Designing an antibody Fv against a Rhodospirillaceae hemin receptor

The chemical problem at this site was its mixed character. Acidic and basic side chains lay among nonpolar patches, on both helices and loops, so a binder had to cover the greasy surface without stranding the charges beside it.

Target, the hemin receptor: MNNRPYVPPEIGPHERRELELMLKGIKPLAMFADVVSPSFHWPDAKFEPHVRSGRIIKREYLKETLDGKYTFRELYYALPNEVWRIERAHELSNLHFDHWSEAVPKICAEMGKLLGYSDHEIAVFLEWSERKRMER

Starting Fv: VH: DVQLQESGPGLVKPSQSLSLTCSVTGYSITRRYSWNWIRQFPGNKLEWMGYIYSNGKTYYNPSLKNRVSITRDTSKNQFFLKLNSVTAEDTARYYCTRLKGRNNYWGQGTLVTVSA VL: DIVMTQSQKFMSTSVGDRVSITCKASQNLTRMLAWYQQKPGQSPKLLIYSASTRHTGVPDRFTGSGSGTDFTLTINNMKSEDLADYFCQQYFDYPLTFGAGTKLELK

The two are predicted to dock like this:
């Protein structure tokens, strides 16, 4: 029998649908962030035609991981009238990166709003994340 | 079976520094969570003072105007509160706490009186 | 700073009653709110977290409700051991902040 814990449907509703939702005008910002490695699927090729046409604006930031061993890439795509979201999301990401100390629910909630999640989806995510932290 | 216990002088003179120790058993302060100081004034008002996170980073209540510092000794599994330039308004019961996780933990608290 | 307001500083109640203690936040907390009980000479004890989730060992007569800015702790079938101070505390943002407390008294 499958013993995996229940994951509410509000968790990850934009996952693997970012481009689709952005082209529909529903999602104003997509963010992809990870250590630069061959094993991480980067979406550049999917987004590129829309970046060239100007339907989607691309920004990326590179920074060194704390141990100095790897490059961390933050990749943002925004609708043209939503570019301000990139600057704010990058600022919040830097606050989180500098404040490893504590997941701050307000930072997470604001990031969720920037990414186009509903208040309900954000609330469920915050409760889910709290429960996972408590289990560890 | 995590326990926190505060210790330190119960009487401090105005303009001096208040220093307290929190001794933690049953969990390493370097493993996870924020480790907090909270005080309770006469009249029951509670004020969060700050934390030291498991990685050693600190964050303080801006209301304390840089008078507060929190440090630790990881070899003894202890963390410390220092509050500078105290006045009688700093008279309170001081608690060390871990507020996150299923098991919310508070020490018994220690009364610190600031009096000439 | 997020201001937490418990407008009732004292509440008179009787054994067996339903008691509701309110807490209002100056900002949307989502559900990042906790309730504590404190008896004389004791440290605060966690009752409720995430607005409505009872902490381990808390009797089911204690219920929490609300989200956003308006929260309520309800004690059904009030017992004499429930006479205490009750505090709400937000953990949506730092600094962490507490309500001023509500003291339950008999009668």
């Amino acid at each position: 029998m499958n013993n995996r814990p229940y994951v509410p449907p509000e968790i990850g509703p934009h996952e693997r649908r970012e481009l689709e939702l952005m082209l529909k005008g529903i999602k104003p910002l997509a963010m992809f962030a990870d250590v630069v490695s061959p094993s991480f699927h980067w979406p550049d090729a999917k987004f590129e035609p829309h970046v060239r046409s100007g339907r989607i604006i691309k920004r990326e930031y590179l920074k060194e991981t704390l141990d100095g061993k790897y490059t961390f890439r933050e990749l943002y795509y925004a609708l043209p009238n939503e570019v301000w979201r990139i600057e704010r999301a990058h600022e919040l990401s830097n606050l989180h990166f500098d404040h490893w100390s504590e997941a701050v629910p307000k930072i997470c909630a604001e990031m969720g709003k920037l990414l186009g999640y509903s208040d309900h989806e954000i609330a469920v995510f915050l409760e889910w994340s709290e429960r996972k932290r408590m289990e560890r | 079976d995590v326990q926190l216990q505060e210790s330190g002088p119960g009487l401090v003179k105005p303009s001096q520094s208040l220093s307290l120790t929190c001794s933690v058993t049953g969990y390493s302060i370097t493993r996870r969570y924020s480790w907090n100081w909270i005080r309770q004034f006469p009249g029951n008002k509670l004020e969060w003072m700050g934390y030291i996170y498991s990685n050693g980073k600190t964050y303080y209540n801006p209301s304390l105007k840089n008078r507060v510092s929190i440090t630790r000794d990881t070899s003894k599994n202890q963390f410390f509160l220092k509050l500078n330039s105290v006045t009688a308004e700093d008279t309170a019961r001081y608690y060390c706490t871990r507020l996150k996780g299923r098991n919310n933990y508070w020490g018994q608290g220690t009364l610190v009186t600031v009096s000439a | 700073d997020i201001v937490m307001t418990q407008s009732q500083k004292f509440m008179s109640t009787s054994v067996g009653d339903r008691v509701s203690i309110t807490c209002k936040a100056s900002q949307n907390l989502t559900r990042m709110l906790a309730w504590y009980q404190q008896k004389p000479g004791q440290s605060p004890k966690l009752l409720i977290y995430s607005a409505s989730t009872r902490h381990t060992g808390v009797p089911d007569r204690f219920t929490g409700s609300g989200s956003g800015t308006d929260f309520t702790l309800t004690i059904n079938n009030m017992k004499s051991e429930d006479l205490a101070d009750y505090f709400c505390q937000q953990y949506f943002d730092y600094p962490l902040t507490f309500g001023a407390g509500t003291k339950l008294e008999l009668k």

All structures and binding effects here came from computation rather than measurement. Numbering is sequential along each chain, and binder residues are labelled heavy-chain or light-chain. Each step edited the parent, meaning the best design so far.

1. Heavy-chain G101R replaced a CDR-H3 glycine that grazed target M134. Relative to the parent, it was predicted to strongly disfavor complex formation, and it was dropped. No reliable pose emerged. The loop may have needed glycine's flexibility or lacked room for arginine.

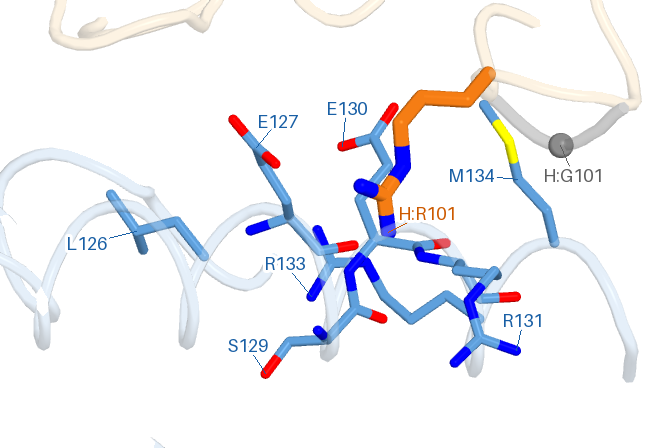
Heavy-chain G101R near target E130, R133 and M134, with the old side chain gray, the new one orange and target residues blue. In every panel, a dashed line is a polar contact in that particular model; some don't hold up in repeat predictions, and the text doesn't count them.

2. Light-chain F92K changed a CDR-L3 residue that lay against target P105, K106 and A109 and shared a backbone hydrogen bond with K106. The computed outcome was a large destabilization of the complex, so the parent stayed. The variant could not be placed with confidence. Lysine probably gave up nonpolar packing while bringing a like charge toward K106.

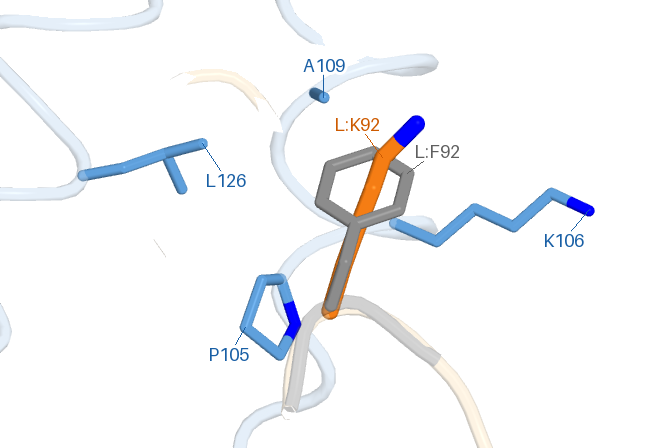
Light-chain F92K with target P105, K106 and A109.

3. Heavy-chain R32H/S34R/Y53E altered an arginine resting on target R136, a serine hydrogen-bonded to target E102, and a tyrosine covering target W100, S101 and E102. In the model, the combination seemed unfavorable to binding and was discarded. Its pose was uncertain. Glutamate near E102 or crowding by the new arginine could have contributed, but the edits were not separated.

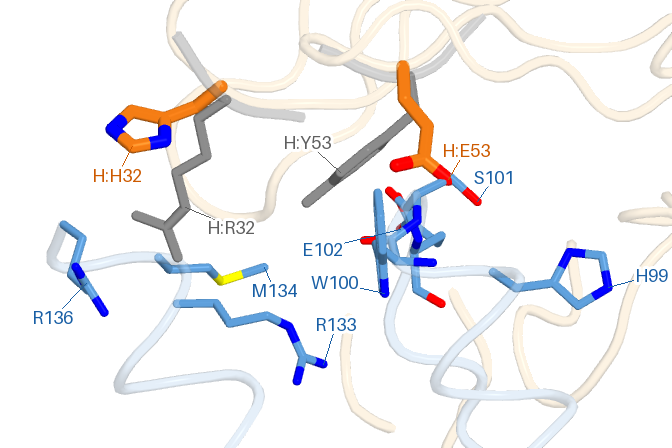
Heavy-chain R32H/Y53E with target W100, E102 and R136.

4. Light-chain M32I/F92Q changed the CDR-L1 methionine touching target P105, L126 and E127, along with the phenylalanine over target P105, K106 and A109. Next to the parent, this variant was predicted to bind far worse and was set aside. No dependable pose was found. A branched side chain and a polar one may together have spoiled the fit around P105.

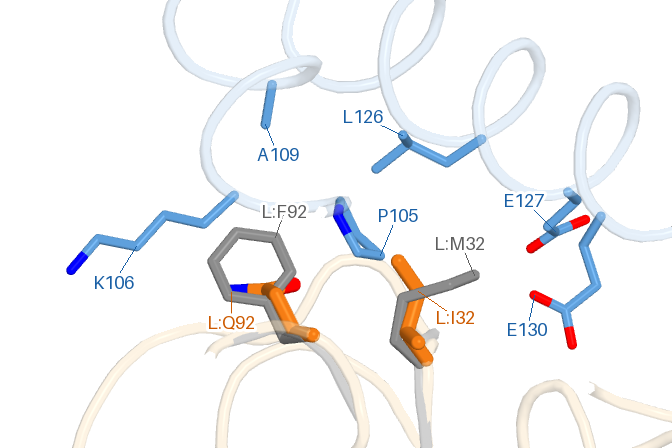
Light-chain M32I/F92Q with target P105, A109 and L126.

5. Heavy-chain Y53K replaced the CDR-H2 ring lying across target W100, S101 and E102. With it, the modelled binder appeared to bind much less tightly, and tyrosine stayed. There was no trustworthy pose. Although acidic residues were nearby, lysine may have paid to bury its charge without finding a partner.

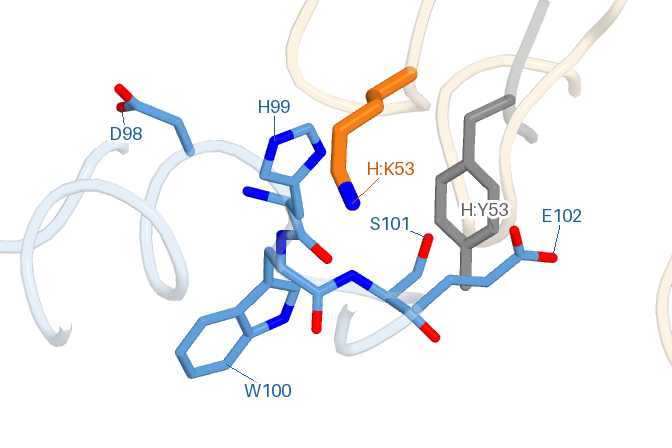
Heavy-chain Y53K with target W100, S101 and E102.

6. Heavy-chain Y33M removed a CDR-H1 tyrosine hydrogen-bonded to the backbone of target R136. The edit was predicted to favor complex formation, and the variant became the parent. Methionine only brushed R136, while heavy-chain K100 lost both its salt bridge to target E102 and its proximity to positively charged target R133. These contacts did not clearly explain the gain.

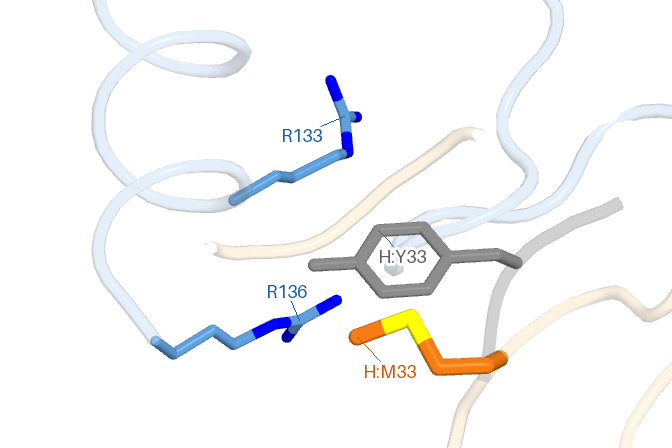
Heavy-chain Y33M with target R133 and R136.

7. Heavy-chain R102L came with light-chain Y49D/D93N. The arginine had shared a backbone hydrogen bond with target M134, the framework tyrosine had leaned on M134, and the aspartate had formed a salt bridge with target K106. The predicted outcome was a much less stable complex, and none of the edits was kept. The pose was unresolved. Losing both an ion pair and aromatic cover for M134 was a plausible cause.

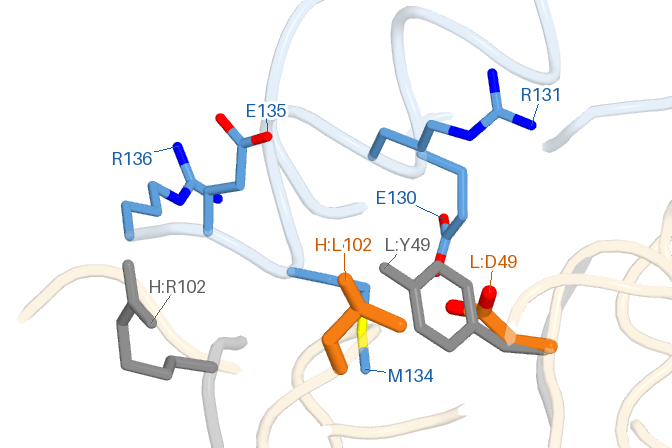
Heavy-chain R102L and light-chain Y49D around target M134.

8. Heavy-chain Y53N was paired with light-chain T53R. The tyrosine had hydrogen-bonded to target S101 and rested on E102, while the CDR-L2 threonine had barely reached target R131. The pair seemed inconsequential for predicted binding, so the parent stood. Asparagine only skimmed target D98 and S101, and arginine formed a salt bridge with target E127 but sat near R131. Gains and losses may have cancelled.

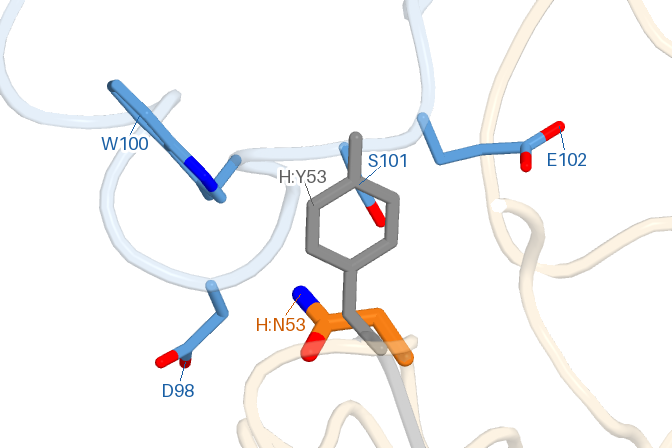
Heavy-chain Y53N with target D98, S101 and E102.

9. Heavy-chain R32E/R102D accompanied light-chain F92A. The arginines had respectively sat near target R136 and made a backbone hydrogen bond with target M134, and the phenylalanine had covered target P105, K106 and A109. This variant was computed to bind far worse than the parent and was rejected. It had no reliable pose. Removing the ring fit the earlier losses at that position, though the charge reversals could also have been responsible.

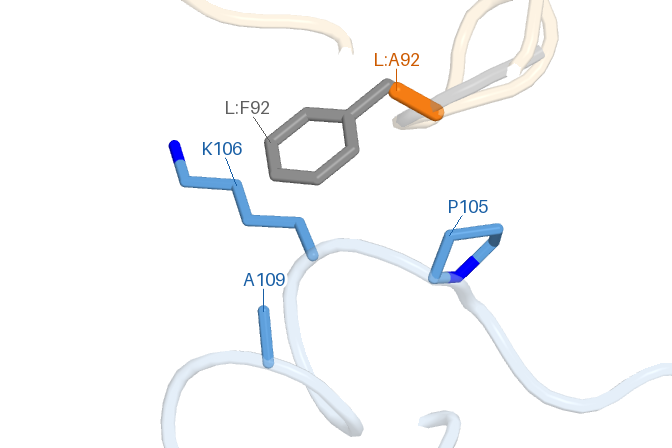
Light-chain F92A with target P105, K106 and A109.

10. Heavy-chain Y53F removed the hydroxyl from the tyrosine that hydrogen-bonded to target S101 and contacted E102. The binder was predicted to hold the target about as tightly, and the parent was retained. Phenylalanine still lay against both residues, suggesting that the hydrogen bond added little.

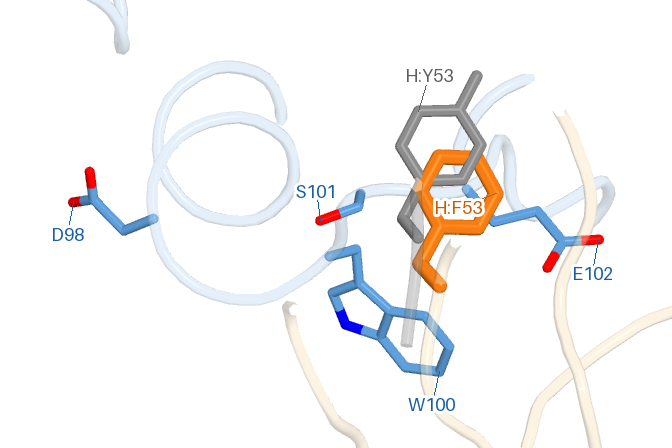
Heavy-chain Y53F with target S101 and E102.

11. Heavy-chain Y53F/N55S/K100R changed that same tyrosine, a CDR-H2 asparagine with no steady contact, and a CDR-H3 lysine that lightly touched target E102 and A103. Relative to the parent, the set seemed to favor complex formation in the model, and all three edits were carried forward. Phenylalanine covered target W100, S101 and E102, and serine hydrogen-bonded to the W100 backbone. Arginine formed salt bridges with target E102 and E130, despite nearby R133, and heavy-chain K57 also settled against W100. Since Y53F alone had been neutral, the gain probably involved serine's new bond, arginine's reach to both acids, or both.

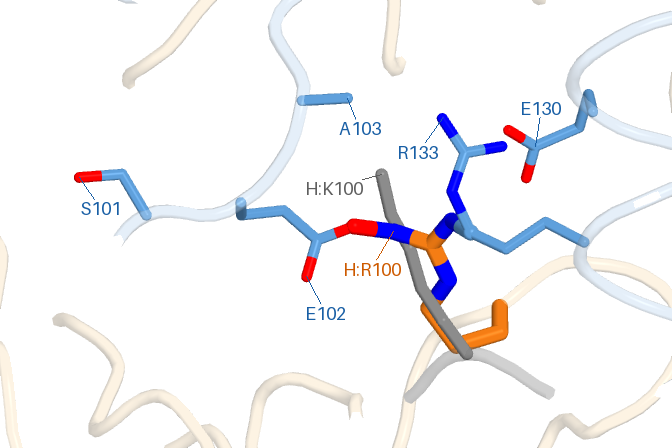
Heavy-chain K100R with target E102, E130 and R133.

12. Heavy-chain S34E was combined with light-chain M32R/S50G. The heavy-chain serine had hydrogen-bonded to target E102, the methionine had contacted target P105, L126 and E127, and the light-chain serine had just reached E127. The computed outcome was a severe destabilization, leaving the parent in place. No pose could be trusted. An acid facing E102 and a charge on the nonpolar patch were both plausible liabilities.

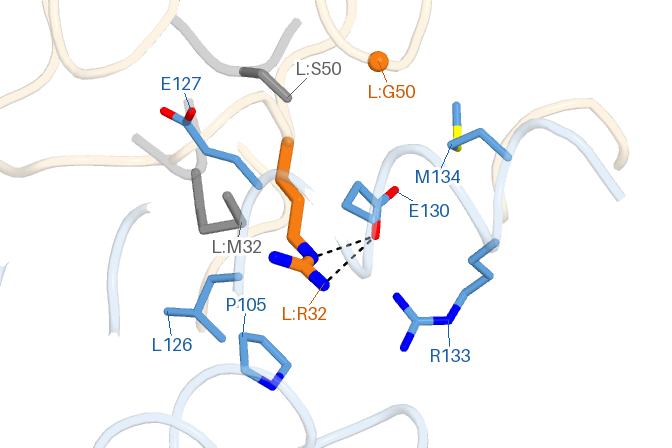
Light-chain M32R/S50G with target P105, L126 and E127.

13. Heavy-chain R32K and light-chain T30Y replaced an arginine that by then had no steady contact and a CDR-L1 threonine touching target L126. Together they were predicted to be favorable to binding, and this variant became the parent. Lysine lay against target R136 despite the like charge. Tyrosine spread over target A109, D119, I122, A123 and L126 and hydrogen-bonded to D119. That broader coverage of helical surface was the likelier explanation, though neither edit was tried alone.

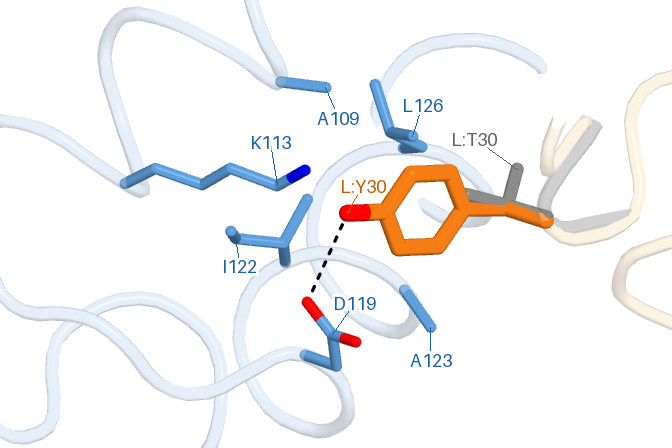
Light-chain T30Y with target A109, D119, I122, A123 and L126.

14. Heavy-chain S34L/R102P came with light-chain D93Y. The serine had touched target E102, the arginine target M134, and the aspartate had paired with target K106. Next to the parent, the variant was expected to bind worse and was not adopted. Leucine and proline made no steady contacts, and heavy-chain Y51 lost its hold on E102. Tyrosine lay against target V104 and K106, but that packing apparently did not repay the lost salt bridge and other contacts.

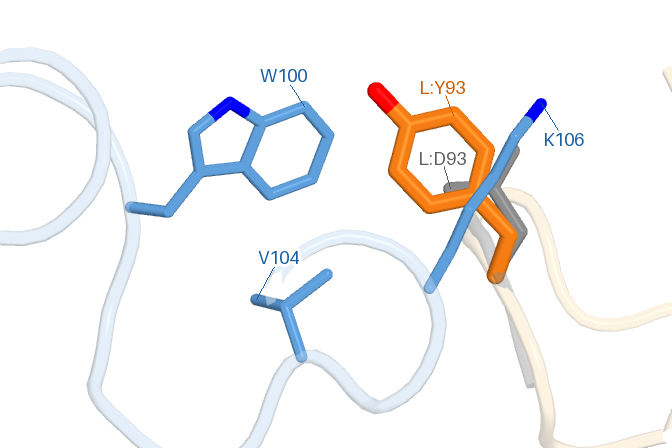
Light-chain D93Y with target V104 and K106.

15. Heavy-chain K57R exchanged a CDR-H2 lysine that formed a salt bridge with target D98 and rested on W100. With it, the modelled binder appeared to bind about as tightly, so lysine stayed. Arginine kept both interactions, suggesting that either long, positive side chain served.

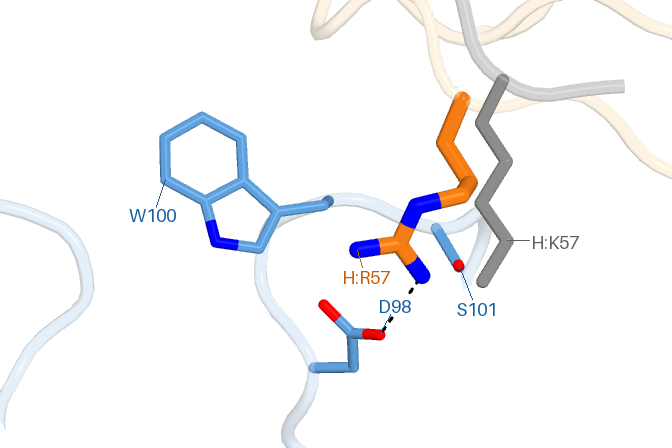
Heavy-chain K57R with target D98 and W100.

The best design came from step 13 and carried heavy-chain R32K/Y33M/Y53F/N55S/K100R and light-chain T30Y. It was predicted to bind far better than the starting Fv, with moderate confidence in the modelled interface.

Final Fv: VH: DVQLQESGPGLVKPSQSLSLTCSVTGYSITRKMSWNWIRQFPGNKLEWMGYIFSSGKTYYNPSLKNRVSITRDTSKNQFFLKLNSVTAEDTARYYCTRLRGRNNYWGQGTLVTVSA VL: DIVMTQSQKFMSTSVGDRVSITCKASQNLYRMLAWYQQKPGQSPKLLIYSASTRHTGVPDRFTGSGSGTDFTLTINNMKSEDLADYFCQQYFDYPLTFGAGTKLELK

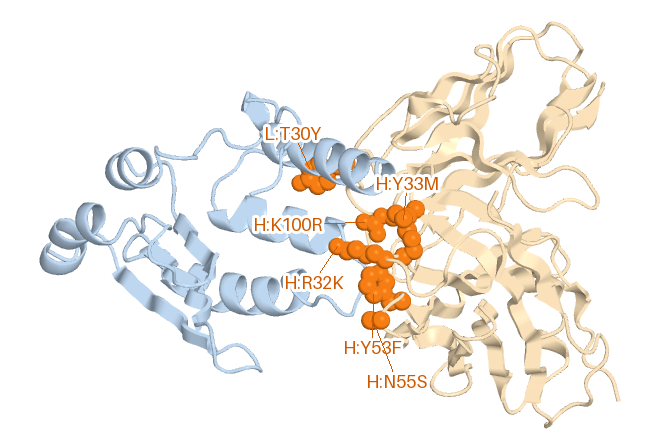
The whole final complex, with the target pale blue, the binder pale orange and side chains that differ from the start as orange spheres.

On the target's helices, the predictions favored aromatic and nonpolar cover: light-chain F92 over P105, K106 and A109, light-chain M32 on P105 and L126, light-chain Y30 reaching I122 and D119, and light-chain Y49 on M134. Along the target's W100–E102 loop, they favored an uncharged residue at heavy-chain 53, with either tyrosine or phenylalanine serving, and small serines at heavy-chain 34 and 55. The preferred design matched charges through heavy-chain R100 to target E102 and E130, heavy-chain K57 to target D98, light-chain R31 to target E127, and light-chain D93 to target K106. Many of these preferences rested on grouped edits or modelled contacts alone.

The clearest things to avoid, according to the predictions, were arginine at heavy-chain 101 and lysine at heavy-chain 53 or light-chain 92. Grouped edits also argued, less firmly, against enlarging heavy-chain S34 or giving up light-chain M32, light-chain D93 or heavy-chain R102.